An antibody Fv against a bacterial PadR domain

The starting design is an antibody Fv whose heavy and light loops sit across a mostly helical face of a bacterial transcription regulator PadR N-terminal domain-containing protein.

Target: MLNKQEILRGLTDTLILGRLYSKDSYGYEINKQIHQKSSSLFQLTEATLYTAFRRLEAAGLLTSYWGDGDTGARRRYYSITKTGKKLYRENVNDWEGFSAAISGLLEL

Starting design: VH: EVQLQESGPSLVKPSQTLSLTCSVTGDSITSRYWSWIRKFPGNKLEYMGYIVGEDDADYHPSLKSRISITRDTSKNQHYLQLSSVTTEDTATYYCANRKLVYWGEGTLVTVSA VL: DIVLTQSPATLSVTPGDSVSLSCRASQSVEIYLHWYQQKSHESPRLLIKYVNQLESGIPSRFSGSGSGTDFTLSINSVETEDFGMYFCQQSRKDLYTFGGGTKLEIK

Computed backbone of the complex, before any changes:
Amino acid sequence: MLNKQEILRGLTDTLILGRLYSKDSYGYEINKQIHQKSSSLFQLTEATLYTAFRRLEAAGLLTSYWGDGDTGARRRYYSITKTGKKLYRENVNDWEGFSAAISGLLEL
Amino acid sequence: EVQLQESGPSLVKPSQTLSLTCSVTGDSITSRYWSWIRKFPGNKLEYMGYIVGEDDADYHPSLKSRISITRDTSKNQHYLQLSSVTTEDTATYYCANRKLVYWGEGTLVTVSA
Amino acid sequence: DIVLTQSPATLSVTPGDSVSLSCRASQSVEIYLHWYQQKSHESPRLLIKYVNQLESGIPSRFSGSGSGTDFTLSINSVETEDFGMYFCQQSRKDLYTFGGGTKLEIK
């Protein structure tokens, strides 16, 4: 059996940027969407998630602000920057090439 | 199946703005990435640029000063505007998806006095 | 700006011949090299993606090889429907570029 969690861990930053590409969001919602959209194949720990937010913000790929969540609770929202969008598009392109090459190597 | 169709004038005068519409139909659910490509007389292809989502666009450097790609999600359409055209802009114009798998039929635009 | 140079410009063959078309990049595009066919009065048609992966519905007589800067499209036993223009295209950068094309014509 492939270790899908470990294989996908290298995509953490890209998965976060992808959730933020079209809409600002906050940590709980981002992680929930990653879990749901991966058909439960992948879920980040809170430690991994917030470490990634700090890294992405320090690199200028995200910004953050305080706002109200869906239930009125105060949440720290993250917003993707133009640089972050460009990196996300580059990473998707890289993934497509990488996955094509790997599929070719694994073909029976 | 996704289908794309370009529309707009076939003749444009020099110095005017060329405006084309790409209409997208079919059961394609999700593509938010749309490209414009043109083919010059002599069979040279040029990737003009793209739009992703609402307003995230990038363009070929030689066109940046006079090109705009926009979209209207309610009509499932995206648009090309090319200002200050010259006879060198005479070409067949195509719209396509990101991976250039689905292409429109193409529309010939002639720039002539 | 990644320049793709295709050769030969024109290739004249008889149906049944096997041929190879060349595409050279001014810098490495790794595996981000794709091949298109365009017949008269038609839109470009994707043949091969990522160097050597045949697009669905494309006959197996088409194949691709290469990496980095040098790439080849091969057609084993050309059929009459294969005549037309062939273009390579790179997607290593998100502003794509195309080669100048090779015209495959009947001898």
């Amino acid at each position: 059996m492939l270790n899908k969690q470990e294989i996908l861990r290298g995509l953490t930053d890209t998965l976060i940027l992808g959730r933020l590409y079209s809409k600002d969001s906050y940590g709980y919602e981002i992680n929930k969407q990653i879990h749901q959209k991966s058909s439960s194949l992948f879920q980040l720990t809170e430690a991994t998630l917030y470490t990634a937010f700090r890294r992405l913000e320090a690199a200028g790929l995200l910004t953050s602000y305080w706002g109200d969540g869906d239930t009125g609770a105060r949440r720290r929202y993250y917003s993707i920057t133009k640089t972050g969008k460009k990196l996300y598009r580059e990473n998707v392109n890289d993934w497509e090439g990488f996955s094509a090459a790997i599929s070719g190597l694994l073909e029976l | 199946e996704v289908q794309l169709q370009e529309s707009g004038p076939s003749l444009v005068k020099p110095s005017q703005t060329l405006s084309l519409t790409c209409s997208v139909t079919g059961d394609s659910i999700t593509s938010r990435y749309w490209s414009w490509i043109r083919k010059f007389p002599g069979n040279k292809l040029e990737y003009m640029g793209y739009i992703v989502g609402e307003d995230d666009a990038d363009y070929h450097p030689s066109l940046k000063s006079r090109i705009s790609i926009t979209r209207d999600t309610s009509k499932n359409q995206h648009y090309l505007q090319l200002s200050s055209v010259t006879t060198e802009d005479t070409a067949t114009y195509y719209c396509a998806n990101r991976k250039l798998v689905y292409w429109g039929e193409g529309t010939l635009v002639t720039v002539s006095a | 700006d990644i320049v793709l140079t295709q050769s030969p410009a024109t290739l004249s063959v008889t149906p049944g011949d096997s041929v190879s078309l060349s595409c050279r990049a001014s810098q490495s595009v790794e595996i981000y090299l794709h091949w298109y066919q365009q017949k008269s009065h038609e839109s470009p048609r994707l043949l091969i993606k990522y160097v050597n992966q045949l697009e669905s519905g494309i006959p197996s007589r088409f194949s691709g090889s290469g990496s980095g800067t040098d790439f080849t499209l091969s057609i084993n036993s050309v059929e009459t429907e294969d005549f037309g223009m062939y273009f390579c295209q790179q997607s290593r950068k998100d502003l794509y570029t195309f080669g100048g094309g090779t015209k495959l014509e009947i001898k």

H: and L: mark the antibody's heavy and light chains, each numbered sequentially, and unprefixed residues belong to the target. CDR-H2 meets Y21 and R89, CDR-H3 pairs with E96, and the light loops follow the helix from R89 to A100. All structures and binding effects described here are predicted by a model, not measured at the bench.

The replacement H:K99→F gives a predicted loss. The CDR-H3 lysine packs against E96 and forms a salt bridge with it, whereas phenylalanine offers the carboxylate no polar partner. That may explain why the model cannot place this design reliably.

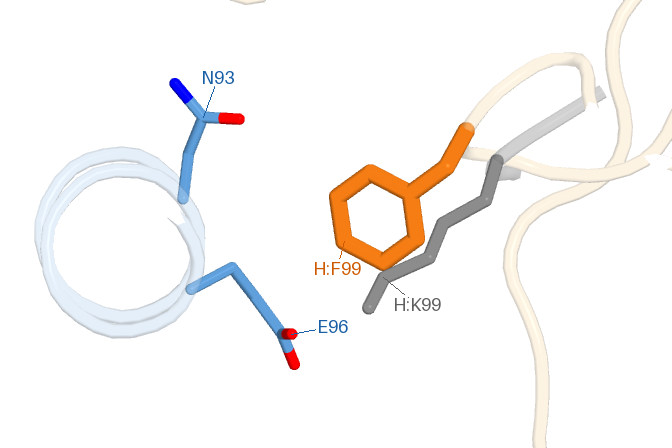
H:K99→F near N93 and E96, with the old side chain gray, the new one orange and target residues blue. Only one of the repeated predictions is pictured each time, with dashes for its possible hydrogen bonds; some don't hold up in repeat predictions, and the text doesn't count them.

With H:Y50→F, H:D56→Q and H:R98→E, the modelled interaction gets much weaker and the pose becomes uncertain. The replacements remove a hydroxyl that hydrogen-bonds to R89, an acid that pairs with R89, and a base that pairs with E96. Any of them could be responsible.

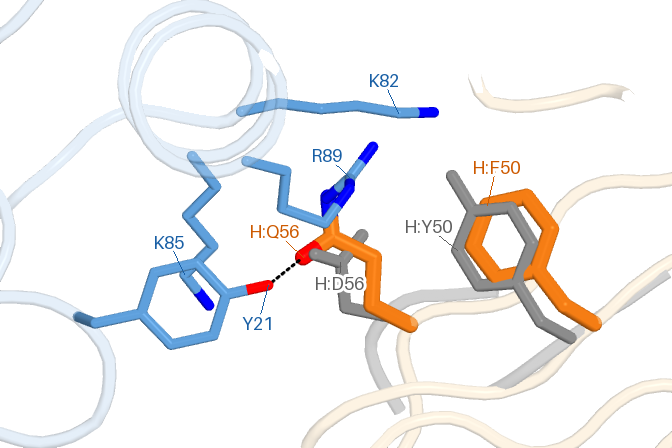
H:D56→Q and H:Y50→F with Y21, K82, K85 and R89.

Combining H:Y50→D and L:Y32→K is predicted to be very harmful. The tyrosines lie against R89 and the N93–G97 stretch, respectively. No dependable pose emerges, but trading two broad rings for charged groups plausibly costs packing.

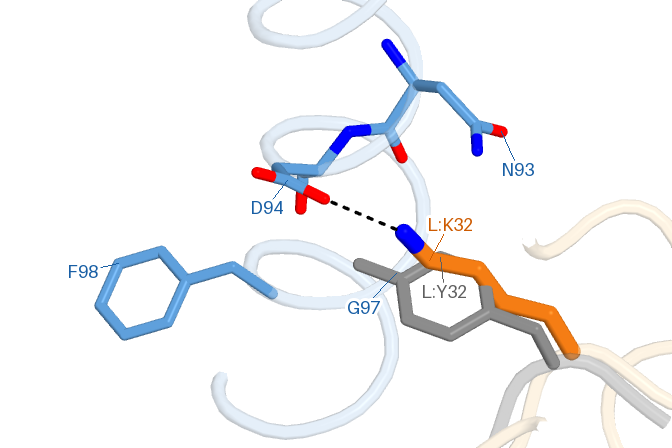
L:Y32→K with N93, D94, G97 and F98.

H:D58→I brings a predicted gain and becomes the incumbent. The CDR-H2 aspartate has no lasting contact, while isoleucine packs against R89, probably using the arginine's hydrocarbon stem. Elsewhere H:R32 gains a hydrogen bond to Y88, and L:Y32 and L:R92 lose their polar links to D94.

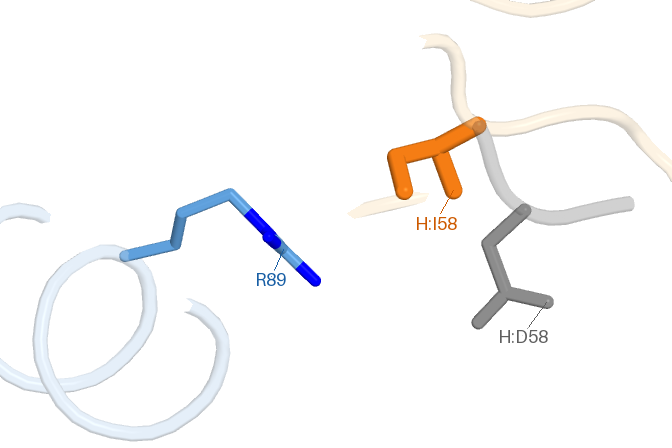
H:D58→I beside R89.

Adding L:Y32→F and L:D94→E makes the modelled interaction stronger, and both are carried forward. Phenylalanine in CDR-L1 covers D94 as well as N93 and G97. In CDR-L3, where aspartate now only grazes R89, the longer glutamate forms salt bridges with both K86 and R89. L:R92 regains D94, although H:R32 loses Y88. The two replacements cannot be credited separately.

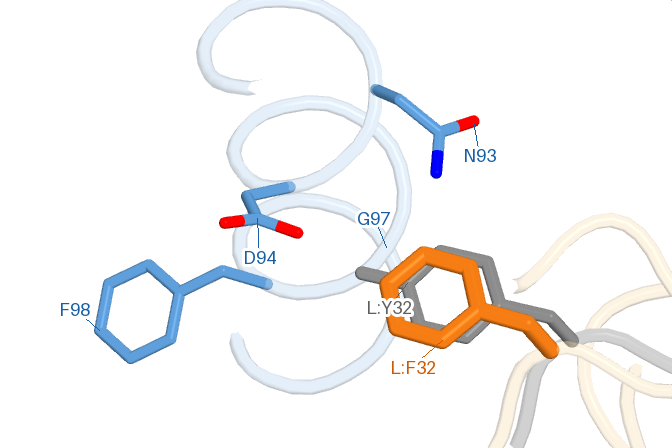
L:Y32→F with N93, D94, G97 and F98.

The design with H:R98→K, L:I31→V and L:F32→Y shows a predicted loss. Lysine does not keep the bridge to E96, and the smaller valine only brushes G97. Tyrosine hydrogen-bonds to the D94 backbone but packs against G97 alone. The H:Y50–R89 and L:E94–K86 links also go, so the cost may be spread widely.

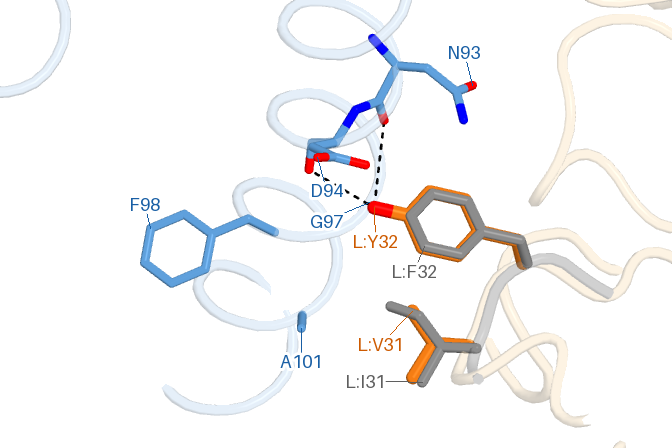
L:F32→Y and L:I31→V with N93, D94, G97, F98 and A101.

H:I58→L, L:S91→E and L:E94→D together produce a large predicted loss. Leucine misses R89, the shorter aspartate reaches R89 but not K86, and L:R92 loses D94. The new glutamate also sits close to E96, where repulsion is likely.

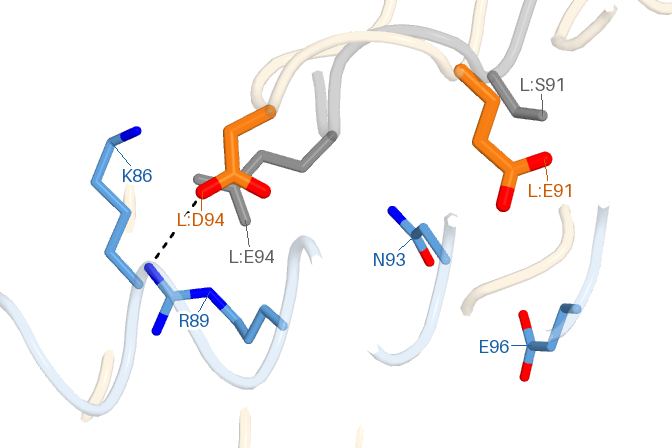
L:E94→D and L:S91→E with K86, R89, N93 and E96.

Under H:D56→K and L:Y50→D, the modelled interaction weakens sharply and the pose is unresolved. A positive charge replaces the acid that engages Y21 and R89, while a small acid replaces the CDR-L2 ring covering G97 and A100. Both seem poor chemical matches.

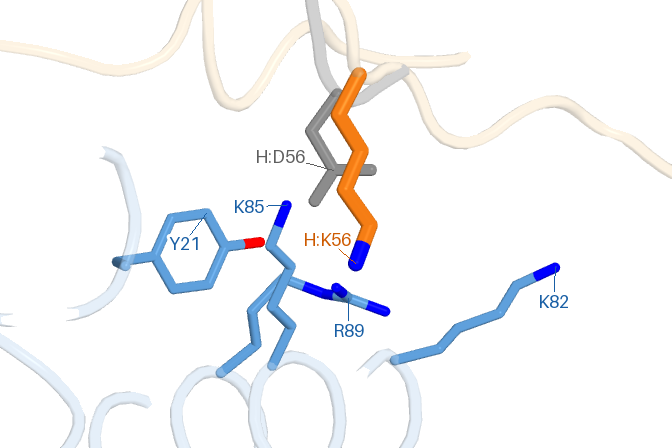
H:D56→K laid onto the earlier design's pose, with Y21, K82, K85 and R89.

H:R32→I is predicted to be harmless but offers no advantage, so the incumbent stays. Neither side chain holds a steady contact from this CDR-H1 position, which probably explains the tolerance. Meanwhile H:D56 switches its salt bridge from R89 to K85.

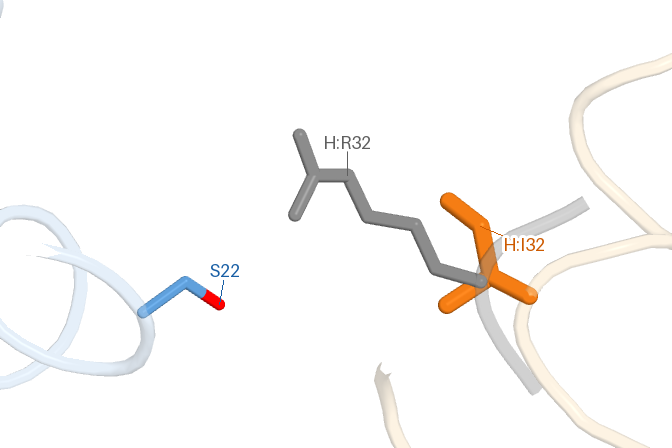
H:R32→I near S22.

For H:Y33→A, L:Y50→L and L:S91→I, the result is a predicted loss. The direct changes are modest: a glancing contact with Y88 goes, leucine still covers G97 and A100, and isoleucine keeps the backbone hydrogen bond to N93. The cost may be indirect, since H:Y50 loses its hydrogen bond to R89, L:I31 leaves G97 and L:F32 leaves N93.

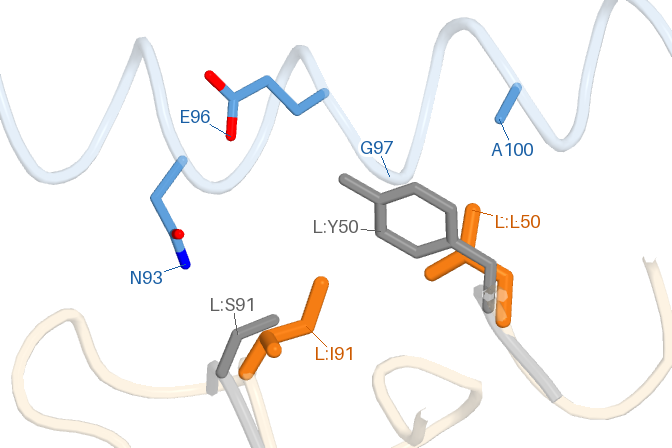
L:Y50→L and L:S91→I with N93, E96, G97 and A100.

The set H:I58→V, L:Y50→D and L:Q53→I is predicted to be strongly harmful. Valine still packs against R89, but aspartate scarcely meets G97 and A100, and isoleucine gives up glutamine's hydrogen bond to the A100 backbone. L:F32 also loses N93. The contacts point toward a loosened light-chain grip.

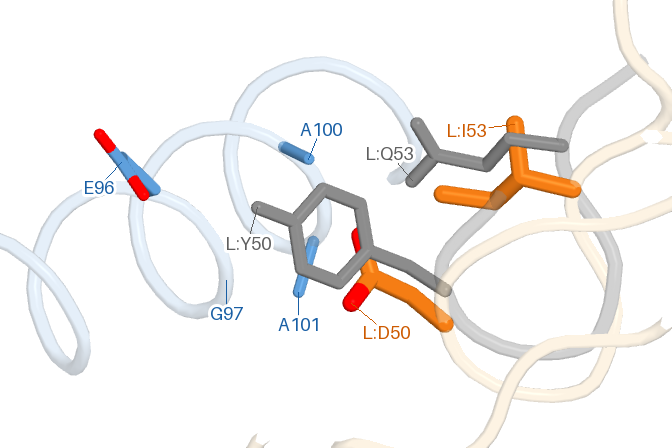
L:Y50→D and L:Q53→I with E96, G97, A100 and A101.

H:R32→S, H:R98→K and H:K99→H leave the modelled interaction about the same, and none is kept. Serine, like the arginine it replaces, makes no steady contact. Lysine at H:98 retains only a marginal contact with E96, but histidine hydrogen-bonds to that glutamate and may compensate.

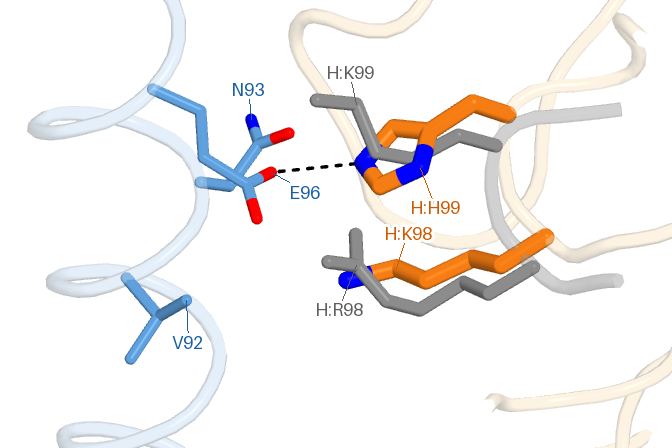
H:R98→K and H:K99→H with V92, N93 and E96.

Pairing H:D56→L with L:Y50→W weakens the modelled interaction. Leucine keeps the packing against Y21 but cannot hydrogen-bond to it or pair with R89. Tryptophan adds contact with E96, while L:Q53 stops packing against A100. The extra ring surface apparently does not cover these losses.

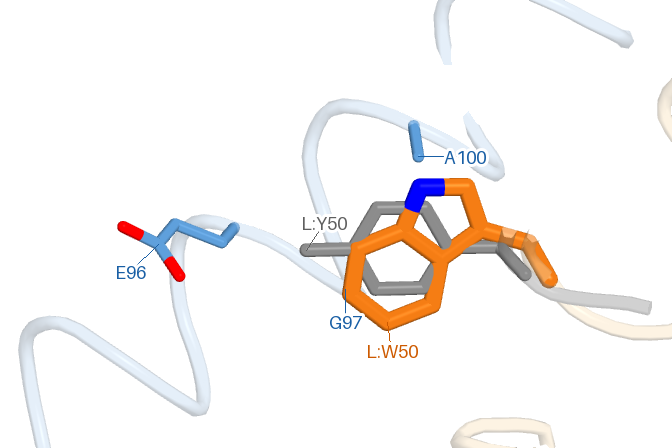
L:Y50→W with E96, G97 and A100.

A large predicted loss follows H:I58→L, L:F32→P and L:S91→A. Leucine again misses R89, and proline loses all the ring's packing along N93, D94 and G97, probably a major cost. Alanine keeps the hydrogen bond to N93, as a backbone contact allows. Neighbours shift too, with L:I31 moving from G97 to A101 and L:E30 approaching the like-charged D94.

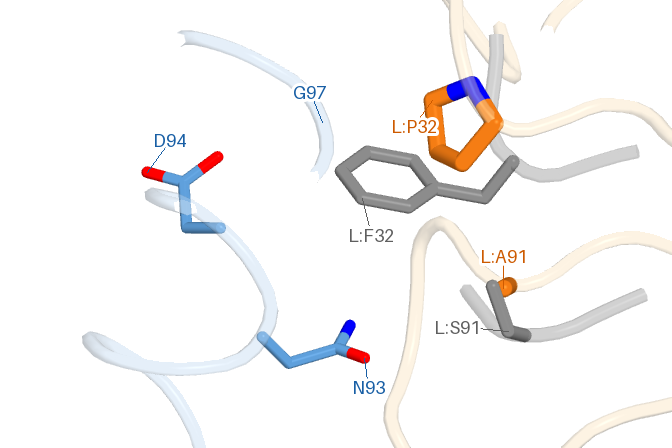
L:F32→P and L:S91→A with N93, D94 and G97.

H:S31→N, H:V101→D and L:F32→W are predicted to be helpful, and all three enter the incumbent. Tryptophan keeps the packing on N93, D94 and G97 and adds a hydrogen bond to the N93 backbone, presumably through its ring NH. The gain comes despite losing the H:Y50 and H:D56 links to R89 and the L:I31 packing on G97. Neither heavy-chain position contacts the target steadily before or after, so tryptophan is the likeliest contributor, though it is not tested alone.

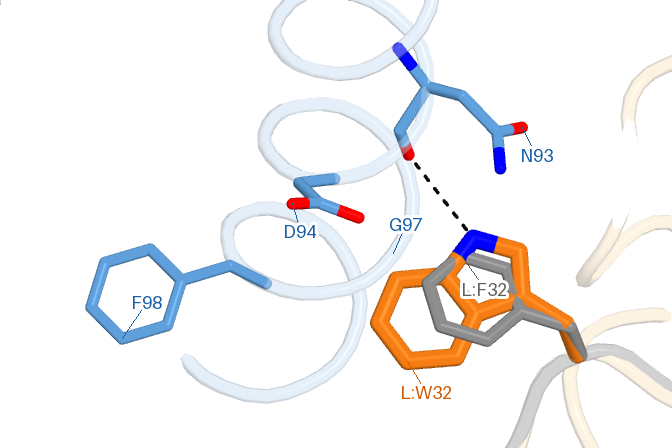
L:F32→W with N93, D94, G97 and F98.

With H:R98→F, the modelled interaction gets far weaker. The salt bridge to E96 disappears, phenylalanine finds no substitute contact, and H:K99 stops packing against E96. As at H:99, a nonpolar ring seems unsuited to this acidic spot.

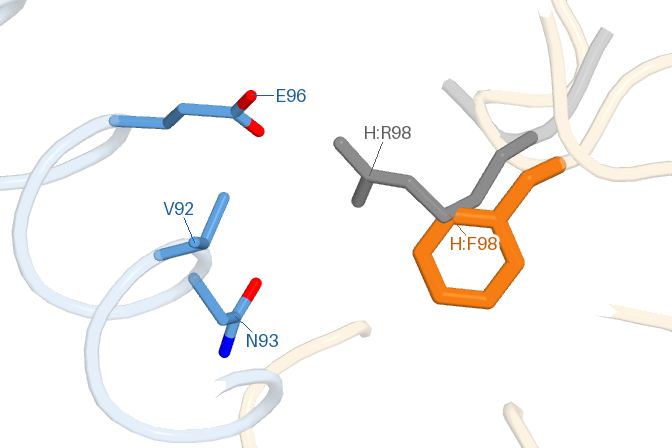
H:R98→F with V92, N93 and E96.

The best design overall carries H:S31→N, H:D58→I, H:V101→D, L:Y32→W and L:D94→E. Its predicted interaction is much stronger than that of the start, and its interface is modelled with confidence.

Final design: VH: EVQLQESGPSLVKPSQTLSLTCSVTGDSITNRYWSWIRKFPGNKLEYMGYIVGEDDAIYHPSLKSRISITRDTSKNQHYLQLSSVTTEDTATYYCANRKLDYWGEGTLVTVSA VL: DIVLTQSPATLSVTPGDSVSLSCRASQSVEIWLHWYQQKSHESPRLLIKYVNQLESGIPSRFSGSGSGTDFTLSINSVETEDFGMYFCQQSRKELYTFGGGTKLEIK

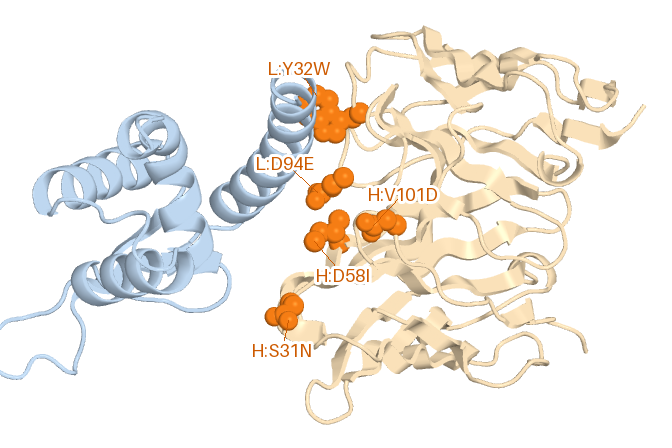
The whole final complex, with the target pale blue, the binder pale orange and side chains that differ from the start as orange spheres.

Against this target, the predictions favor broad packing on the helix with matched charges alongside. The N93–G97 surface suits an aromatic at L:32, with tryptophan in the best design. L:Y50 covers G97 and A100, while L:Q53 and L:S91 hydrogen-bond to A100 and N93. E96 calls for basic or hydrogen-bonding partners, as H:R98 and H:K99 supply, and D94 pairs with L:R92. The basic K86–R89 patch suits the reach of L:E94 and the β-branched packing of H:I58, while H:V52 and H:D56 hold Y21. H:32 appears permissive.

The predictions argue most directly against phenylalanine at H:98 or H:99. With the caution that these come from combined replacements, they also disfavor acids at H:98, L:50 or L:91, lysine or proline at L:32, leucine at H:58, and giving up the aspartate at H:56.